# Designing a minibinder against a Pseudomonas histidine kinase

How does a small protein grip a surface that mixes oily and polar chemistry? This site on a Pseudomonas histidine kinase sets leucine, valine and phenylalanine among charged side chains and amides, so a binder must cover hydrocarbon without stranding polar groups. All structures and outcomes here are computed; none is measured.

Target, possibly one domain of the protein: MEPSRFANAMHLTTCAKEALVASGMQRVLIFMADRALSTLRVHQADGLPKDAAHLSLDVVNSTLLQRLLEKSAQVRLNPDNHAQFSALLPPILRRLFIGEHLLLRSLSCNGRVVMLIVADQGGGPFSETTVQAFGKTAQCIEKALHSFTNRSA

Starting binder, 67 residues: GITFEEYKKNFEKELKKQVSFIDKDDKEEYRFYTDLLFDAQMLKAEEEGDEDLAKIIEKYYKEVKSQ

Folding the sequences together gives this model.
Amino acid sequence: MEPSRFANAMHLTTCAKEALVASGMQRVLIFMADRALSTLRVHQADGLPKDAAHLSLDVVNSTLLQRLLEKSAQVRLNPDNHAQFSALLPPILRRLFIGEHLLLRSLSCNGRVVMLIVADQGGGPFSETTVQAFGKTAQCIEKALHSFTNRSA
Amino acid sequence: GITFEEYKKNFEKELKKQVSFIDKDDKEEYRFYTDLLFDAQMLKAEEEGDEDLAKIIEKYYKEVKSQ
């Protein structure tokens, strides 16, 4: 995923979704954050009911989302932590991503979180190779965001 | 009720379990999960109305963040 080739944000998020699916993800949501970091709106969805593509989340009622919007971070849910950490998610995300395995990754541009990725393999466990591929893909997307923002100046 | 020292011991035991998959050299990730565990336990204490536990959690959180 080459950072310098994207002409607009829609093209970037479409390529990001495709790269995440190619890395092994089966259910994907890509959210963009508003300027106030109070609302997350879906820009891309894959492997989910059609209603998911129009989802908007209010950050104030989800501690995990608040933490992810404070700084770029990656969170992995597994059976050991799911019972406690899933309570920190909005109910709609728990319903869309049924299962005990989930990856969440926030991405920054110029020190400010702008994107949140939520993805899984249908609820099943991740291999370590898949988690590494997800992380590398997310890093490439983050570099593309930075390059896109700086080029448009 | 649980004492502060019992809470600290239980918290560290639970944290080790929940971060067993993290690269031990990734201190940023470790701190992020530490914060999430505090958040989850505070949410539960507040939902149950356990004011004493909430105060204990806040005390330990401040201790950890000061270091």
């Amino acid at each position: 995923m080459e950072p310098s080739r994207f002409a607009n944000a829609m093209h970037l998020t479409t390529c990001a979704k495709e790269a995440l699916v190619a890395s092994g993800m089966q259910r994907v949501l890509i959210f963009m954050a508003d300027r106030a970091l109070s609302t997350l709106r879906v820009h891309q969805a894959d492997g989910l009911p059609k209603d998911a593509a129009h989802l908007s989340l209010d950050v104030v009622n989800s501690t995990l989302l608040q933490r992810l919007l404070e700084k770029s971070a990656q969170v992995r849910l597994n059976p050991d932590n799911h019972a406690q950490f899933s309570a920190l998610l909005p109910p709609i995300l728990r319903r869309l991503f049924i299962g005990e395995h989930l990856l969440l990754r926030s991405l920054s541009c110029n020190g400010r979180v702008v994107m949140l990725i939520v993805a899984d393999q249908g609820g099943g466990p991740f291999s370590e190779t898949t988690v590494q591929a997800f992380g590398k893909t997310a890093q490439c997307i983050e570099k593309a965001l930075h390059s896109f923002t700086n080029r448009s100046a | 009720g649980i004492t502060f020292e019992e809470y600290k011991k239980n918290f560290e035991k639970e944290l080790k379990k929940q971060v067993s998959f993290i690269d031990k050299d990734d201190k940023e990730e470790y701190r992020f999960y530490t914060d999430l565990l505090f958040d989850a336990q505070m949410l539960k204490a507040e939902e149950e109305g356990d004011e004493d536990l909430a105060k204990i959690i806040e005390k330990y959180y401040k201790e950890v963040k000061s270091q």

Each candidate makes substitutions in the binder and is compared with the running best, initially the starting design.

## p.Leu36Phe/p.Asp39Ser

Problem: In binder helix 2, Leu36 packs against target Leu64, Val75 and Phe85, while Asp39 touches target Thr63 and Leu88 and pairs with Arg67. Is the p.Leu36Phe/p.Asp39Ser candidate predicted to bind worse?

Solution: Yes, far worse, with no reliable pose. Phenylalanine may crowd the hydrophobic patch and serine forfeits a salt bridge, but their effects cannot be separated.

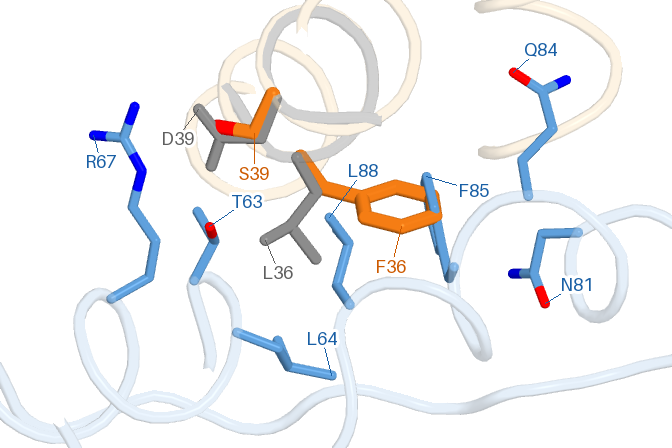
p.Leu36Phe/p.Asp39Ser overlaid on the earlier pose near target Leu64, Arg67 and Phe85, with old side chains gray, new ones orange and target residues blue. These views use one predicted model apiece and draw its polar contacts as dashes; a bond that most other predictions lack is treated as absent in the text.

## p.Phe32Leu/p.Thr34Ser

Problem: Also in helix 2, Phe32 contacts target Arg67, Leu68, Ala73 and Val75; Thr34 has no lasting partner. Would p.Phe32Leu/p.Thr34Ser be a predicted upgrade?

Solution: Yes, an upgrade, and it becomes the running best. Leu32 keeps only target Val75, and Ser34 stays unengaged. A smaller residue at 32 might seat the helix more comfortably, though neither substitution can claim the credit alone.

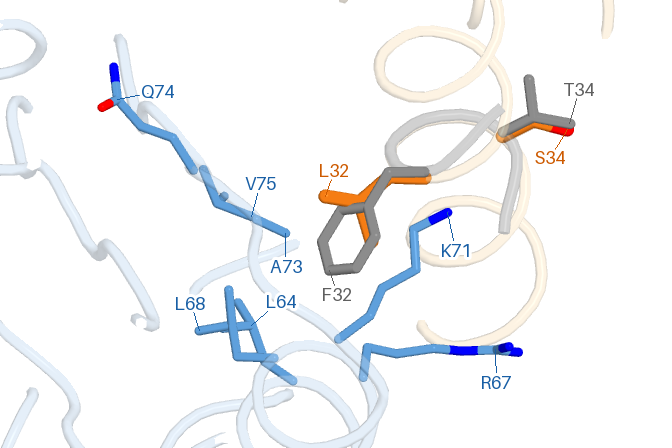
p.Phe32Leu/p.Thr34Ser near target Arg67, Leu68, Ala73 and Val75.

## p.Phe21Leu

Problem: Phe21, in the loop between binder helices 1 and 2, rests against target Arg76 and Asn78. Is p.Phe21Leu bad news for predicted binding?

Solution: No, it is neutral, so phenylalanine stays. Leucine keeps target Asn78 but loses Arg76, and binder Leu37 leaves target Phe85. The ring seems dispensable.

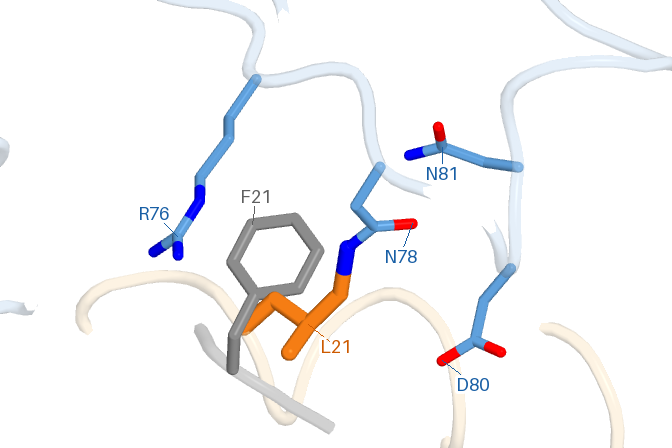
p.Phe21Leu near target Arg76 and Asn78.

## p.Tyr33Glu

Problem: Tyr33 in helix 2 lies against target Val75 and Phe85 and hydrogen-bonds to the Arg76 backbone. Does p.Tyr33Glu leave predicted binding unchanged?

Solution: No, it plunges, and no dependable pose emerges. Glutamate probably fails twice, putting charge against nonpolar groups and lacking tyrosine's hydroxyl.

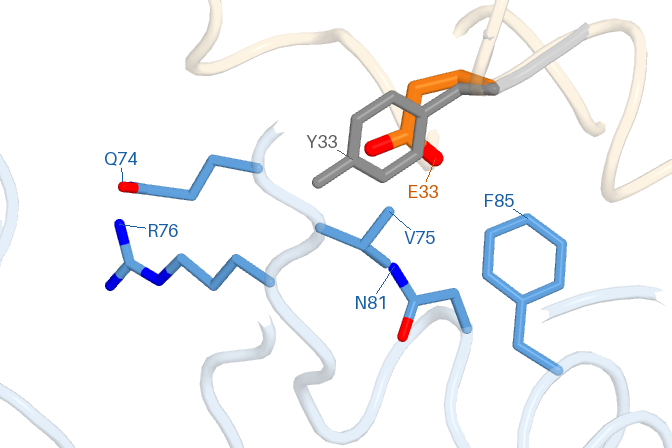
p.Tyr33Glu overlaid on the earlier pose near target Val75, Arg76 and Phe85.

## p.Phe21Tyr/p.Leu32Glu

Problem: The binder's Phe21 meets target Arg76 and Asn78, and its Leu32 covers target Val75. Is p.Phe21Tyr/p.Leu32Glu expected to bind worse?

Solution: Yes, far worse, without a convincing pose. Burying a carboxylate against valine is the likelier cost, but the tyrosine could contribute.

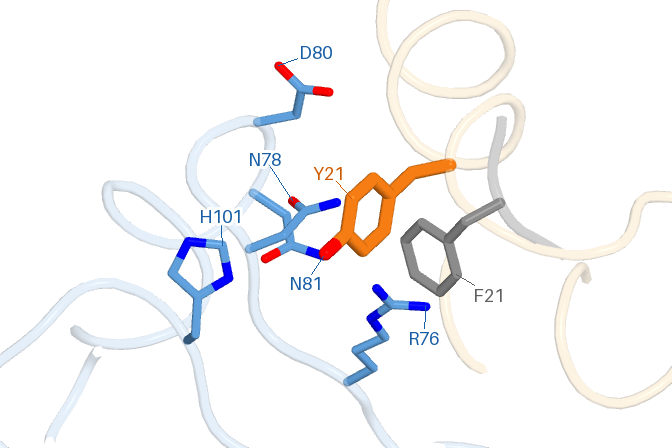
p.Phe21Tyr overlaid on the earlier pose near target Arg76 and Asn78.

## p.Glu28Gln

Problem: Glu28 in helix 2 forms a salt bridge with target Lys71. Suppose p.Glu28Gln is swapped in: is that a predicted upgrade?

Solution: No, more of a wash, and glutamate is retained. Glutamine only grazes target Lys71, and binder Leu37 loses target Phe85. Water may compete for this ion pair, leaving it worth little.

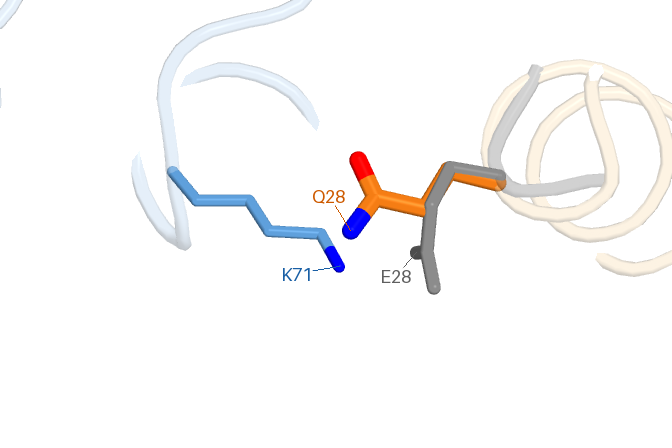
p.Glu28Gln beside target Lys71.

## p.Leu36His

Problem: In the running best, Leu36 nestles among target Leu64, Arg67, Val75, Phe85 and Leu88. Does p.Leu36His spell trouble for computed binding?

Solution: Yes, it suffers badly, and the candidate finds no trustworthy pose. Histidine's polar ring would presumably shed water here without gaining good hydrogen-bond partners.

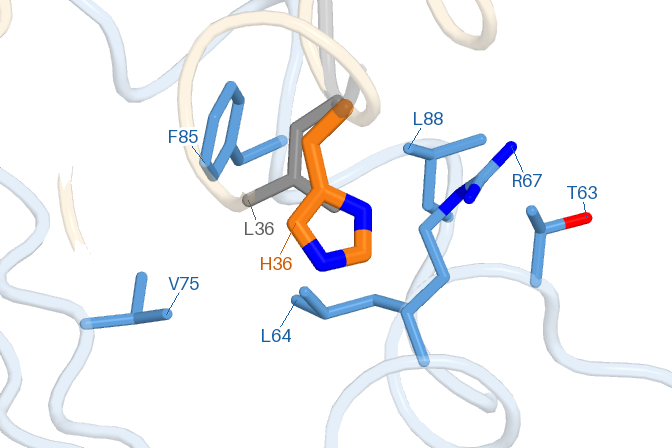
p.Leu36His near target Leu64, Val75, Phe85 and Leu88.

## p.Gln18Val

Problem: Gln18 in helix 1 leans on target Asn81 and Phe85. Does predicted binding stay the same with p.Gln18Val?

Solution: No, it rises sharply, giving a new running best. Valine keeps both partners. Binder Ser20 now hydrogen-bonds to target Asp80, Leu32 reaches target Arg67 and Leu37 meets target Gln84, although the Glu14 bond to target Gln84 and the Leu36 contact with target Arg67 lapse. A compact hydrophobe probably suits the aromatic ring and lets the neighbouring loop settle.

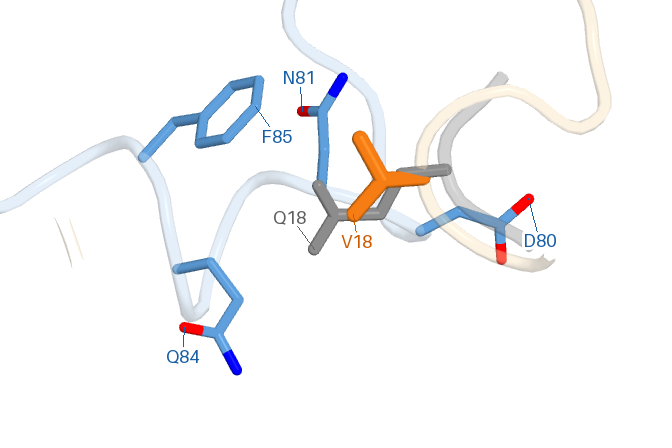
p.Gln18Val near target Asp80, Asn81 and Phe85.

## p.Leu36Asn

Problem: Leu36 now sits against target Leu64, Val75, Phe85 and Leu88. Is the p.Leu36Asn candidate predicted to bind worse?

Solution: Yes, far worse. The binder shifts, and Asn36 instead hydrogen-bonds to target Ser23 and Thr130 and touches Thr129 and Ala133. Though close to leucine in size, the amide apparently cannot hold the oily patch.

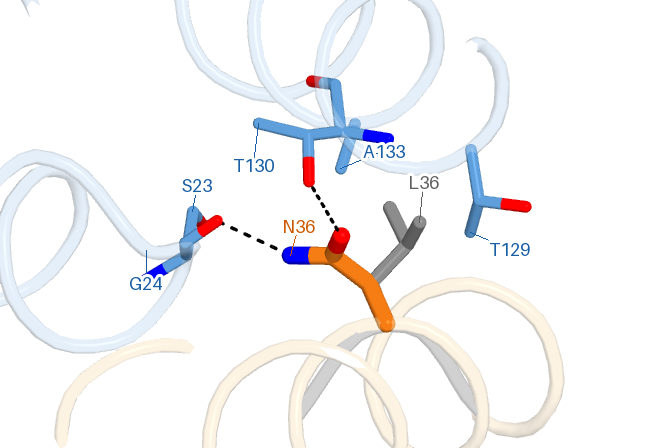
p.Leu36Asn near target Ser23, Thr129, Thr130 and Ala133, with the old binder overlaid on the new pose.

## p.Asp39Trp

Problem: Asp39 pairs with target Arg67 and touches Thr63 and Leu88. Would p.Asp39Trp improve modelled binding?

Solution: No, it is a downgrade. Tryptophan lies against target Thr63 and Arg67 but cannot form a salt bridge. Binder Asp35 also loses its bridge to that arginine, and Leu36 loses target Leu64. Bulk seems a poor trade for charge pairing.

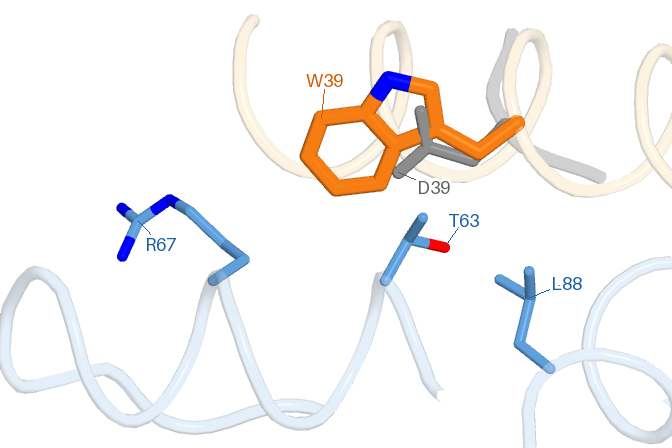
p.Asp39Trp near target Thr63, Arg67 and Leu88.

## p.Phe21Pro

Problem: The loop residue Phe21 currently contacts target Arg76. Is p.Phe21Pro bad news for predicted binding?

Solution: No, good news: it rises, and this becomes the running best. Proline touches target Arg76 and Asn78. Hydrogen bonds form from binder Glu14, the Val18 backbone and Ser20 to target Gln84, Asn81 and Asn78 respectively, while Leu32 and Leu37 each drop a contact. Proline's constrained backbone may hold the loop in a useful shape.

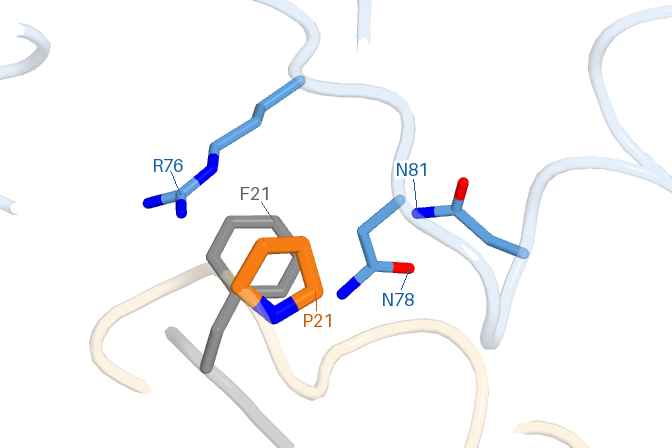
p.Phe21Pro near target Arg76, Asn78 and Asn81.

## p.Val18Leu

Problem: Val18 touches target Asn81 and Phe85, with a backbone hydrogen bond to the former. Does p.Val18Leu leave expected binding unchanged?

Solution: No, it falls steeply. Leucine touches both residues, but the backbone bond disappears, as do binder Ser20's bonds to target Asn78 and Asp80. The longer side chain likely pushes the loop away.

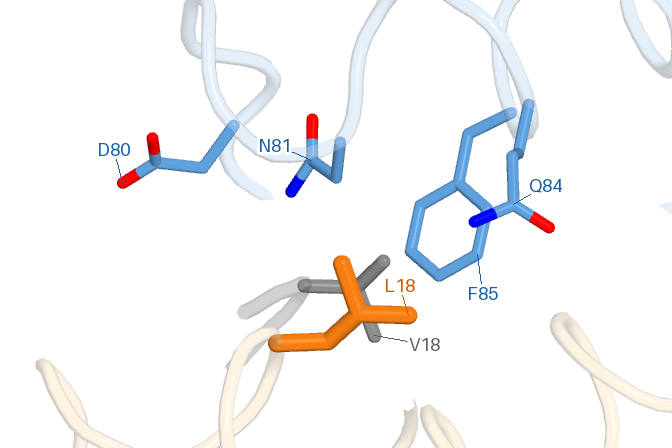
p.Val18Leu near target Asp80, Asn81 and Phe85.

## p.Glu29Asp

Problem: Glu29 in helix 2 just brushes target Gln74. Is p.Glu29Asp predicted to weaken binding?

Solution: Yes, plainly. Aspartate brushes the same residue, so contacts do not explain the loss. Its lower helix propensity is one possibility.

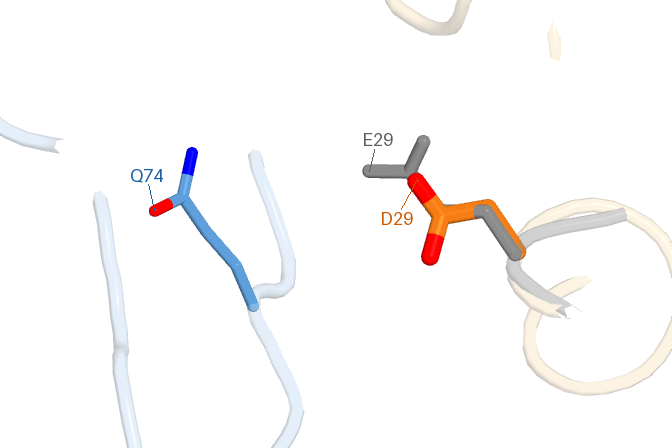
p.Glu29Asp beside target Gln74.

## p.Ala40Ile

Problem: Ala40 in helix 2 fits against target Gln84 and Leu88. Would swapping in p.Ala40Ile be a predicted upgrade?

Solution: No, a large downgrade. Isoleucine touches target Ala87 and Leu88, while binder Asp39 loses that leucine and Leu43 loses that alanine. The extra bulk probably props the helix off the surface.

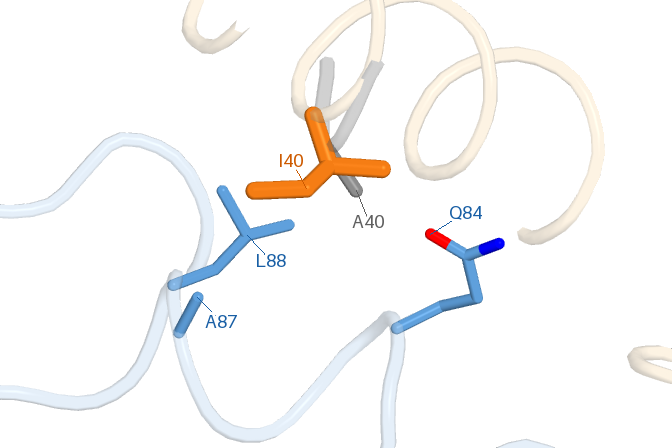
p.Ala40Ile near target Gln84, Ala87 and Leu88.

## p.Val18Asn

Problem: Val18 holds its place against target Asn81 and Phe85. Is p.Val18Asn bad news for modelled binding?

Solution: Yes, it suffers heavily. Asparagine loses target Phe85 and the backbone bond to Asn81, and both of binder Ser20's hydrogen bonds go. With glutamine and leucine also trailing valine, this position seems to need both compactness and nonpolar character.

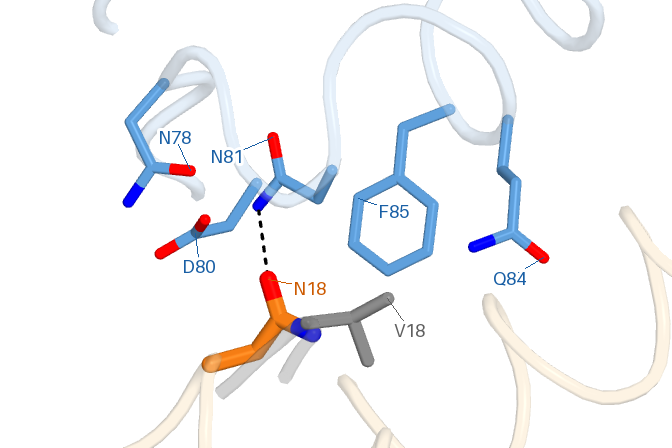
p.Val18Asn near target Asn78, Asp80, Asn81 and Phe85.

## p.Pro21His

Problem: Pro21 rests on target Arg76 and Asn78. Does p.Pro21His leave computed binding unchanged?

Solution: No, it goes down. Histidine keeps only target Arg76, and the three hydrogen bonds that arrived with proline vanish, supporting the idea that proline organizes the loop.

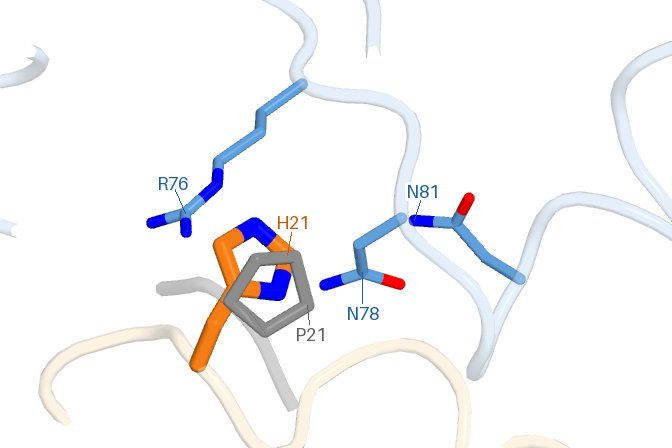
p.Pro21His near target Arg76, Asn78 and Asn81.

## p.Tyr33Phe

Problem: Tyr33 covers target Val75 and Phe85 and bonds to the Arg76 backbone. Is the p.Tyr33Phe candidate expected to bind worse?

Solution: Yes, far worse. The ring keeps both packing partners, but the hydrogen bond leaves with the hydroxyl, and binder Val18 and Ser20 lose theirs too. That hydroxyl appears to fix the alignment of the surrounding interface.

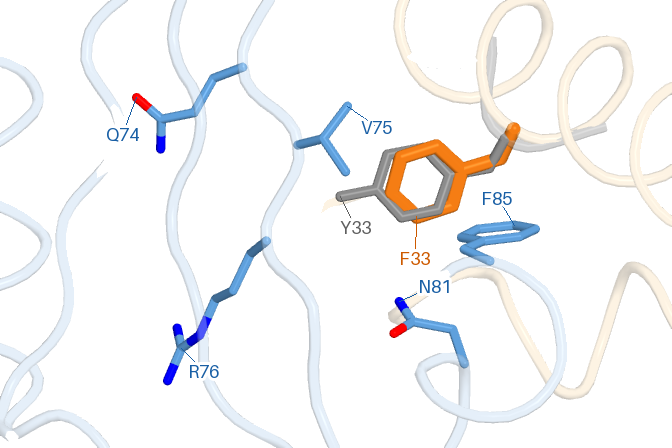
p.Tyr33Phe near target Val75, Arg76 and Phe85.

## p.Leu37Arg

Problem: Leu37 in helix 2 lies against target Gln84. Would p.Leu37Arg be an upgrade in predicted binding?

Solution: No, a severe downgrade. Arginine hydrogen-bonds to target Gln84, but binder Glu14 loses its own bond there, Lys17 leaves target Asp80, and Val18 loses its backbone bond. The long, charged side chain probably disturbs how helix 1 sits.

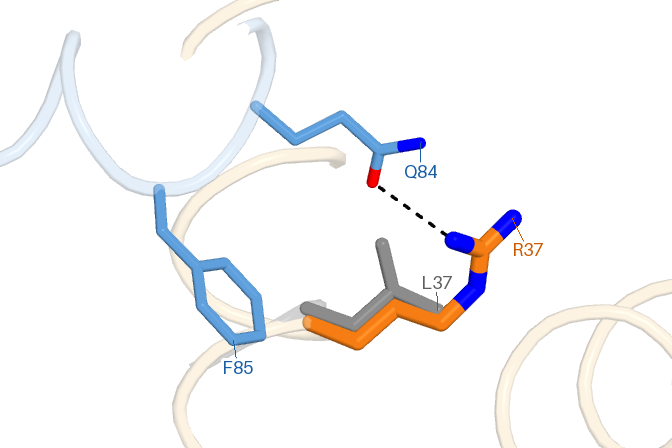
p.Leu37Arg near target Gln84 and Phe85.

## p.Glu14Arg

Problem: Glu14 in helix 1 hydrogen-bonds to target Gln84. Is p.Glu14Arg bad news for predicted binding?

Solution: No, it is neutral, and the running best stands. Arginine hardly reaches target Gln84, suggesting that this bond contributes little.

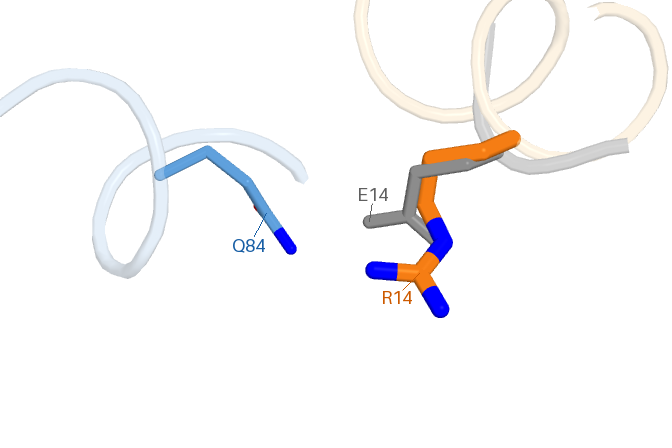
p.Glu14Arg beside target Gln84.

## The resulting design

The overall best carries p.Gln18Val/p.Phe21Pro/p.Phe32Leu/p.Thr34Ser. It is predicted to bind far better than the start, with a confidently modelled interface.

Final binder: GITFEEYKKNFEKELKKVVSPIDKDDKEEYRLYSDLLFDAQMLKAEEEGDEDLAKIIEKYYKEVKSQ

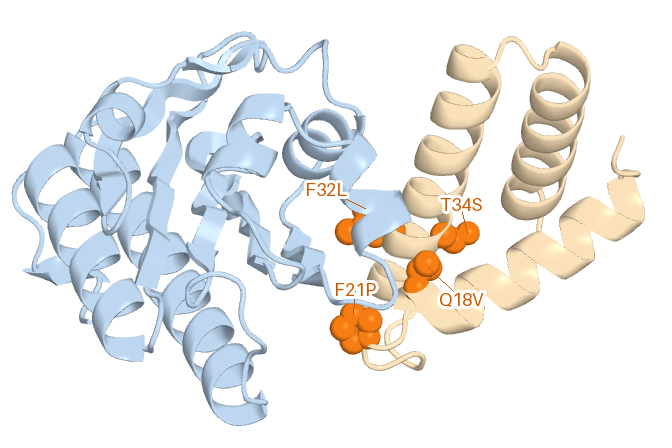
The whole final complex, with the target pale blue, the binder pale orange and side chains that differ from the start as orange spheres.

## What this target wants

The predictions favor a hydrophobic centre on binder helix 2. Leu36 covers target Leu64, Val75, Phe85 and Leu88, while Tyr33 supplies both a ring and a hydroxyl that reaches the target's Arg76 backbone. Around them, the binder does best with leucine at 32 and 37, a small alanine at 40, and an aspartate at 39 joining Asp35 at target Arg67.

Across from the target loop holding Asn78, Asp80 and Asn81, the predictions favor the binder's compact Val18 and rigid Pro21, which appear to position Ser20 for hydrogen bonding. Binder Glu14 and Glu28 tolerate the replacements tried, whereas Glu29 is preferred over aspartate for unclear reasons.

The changes the predictions disfavor in the binder are polar side chains at 18 or 36, charge at 33 or 37, extra bulk at 18, 39 or 40, and removal of the Tyr33 hydroxyl.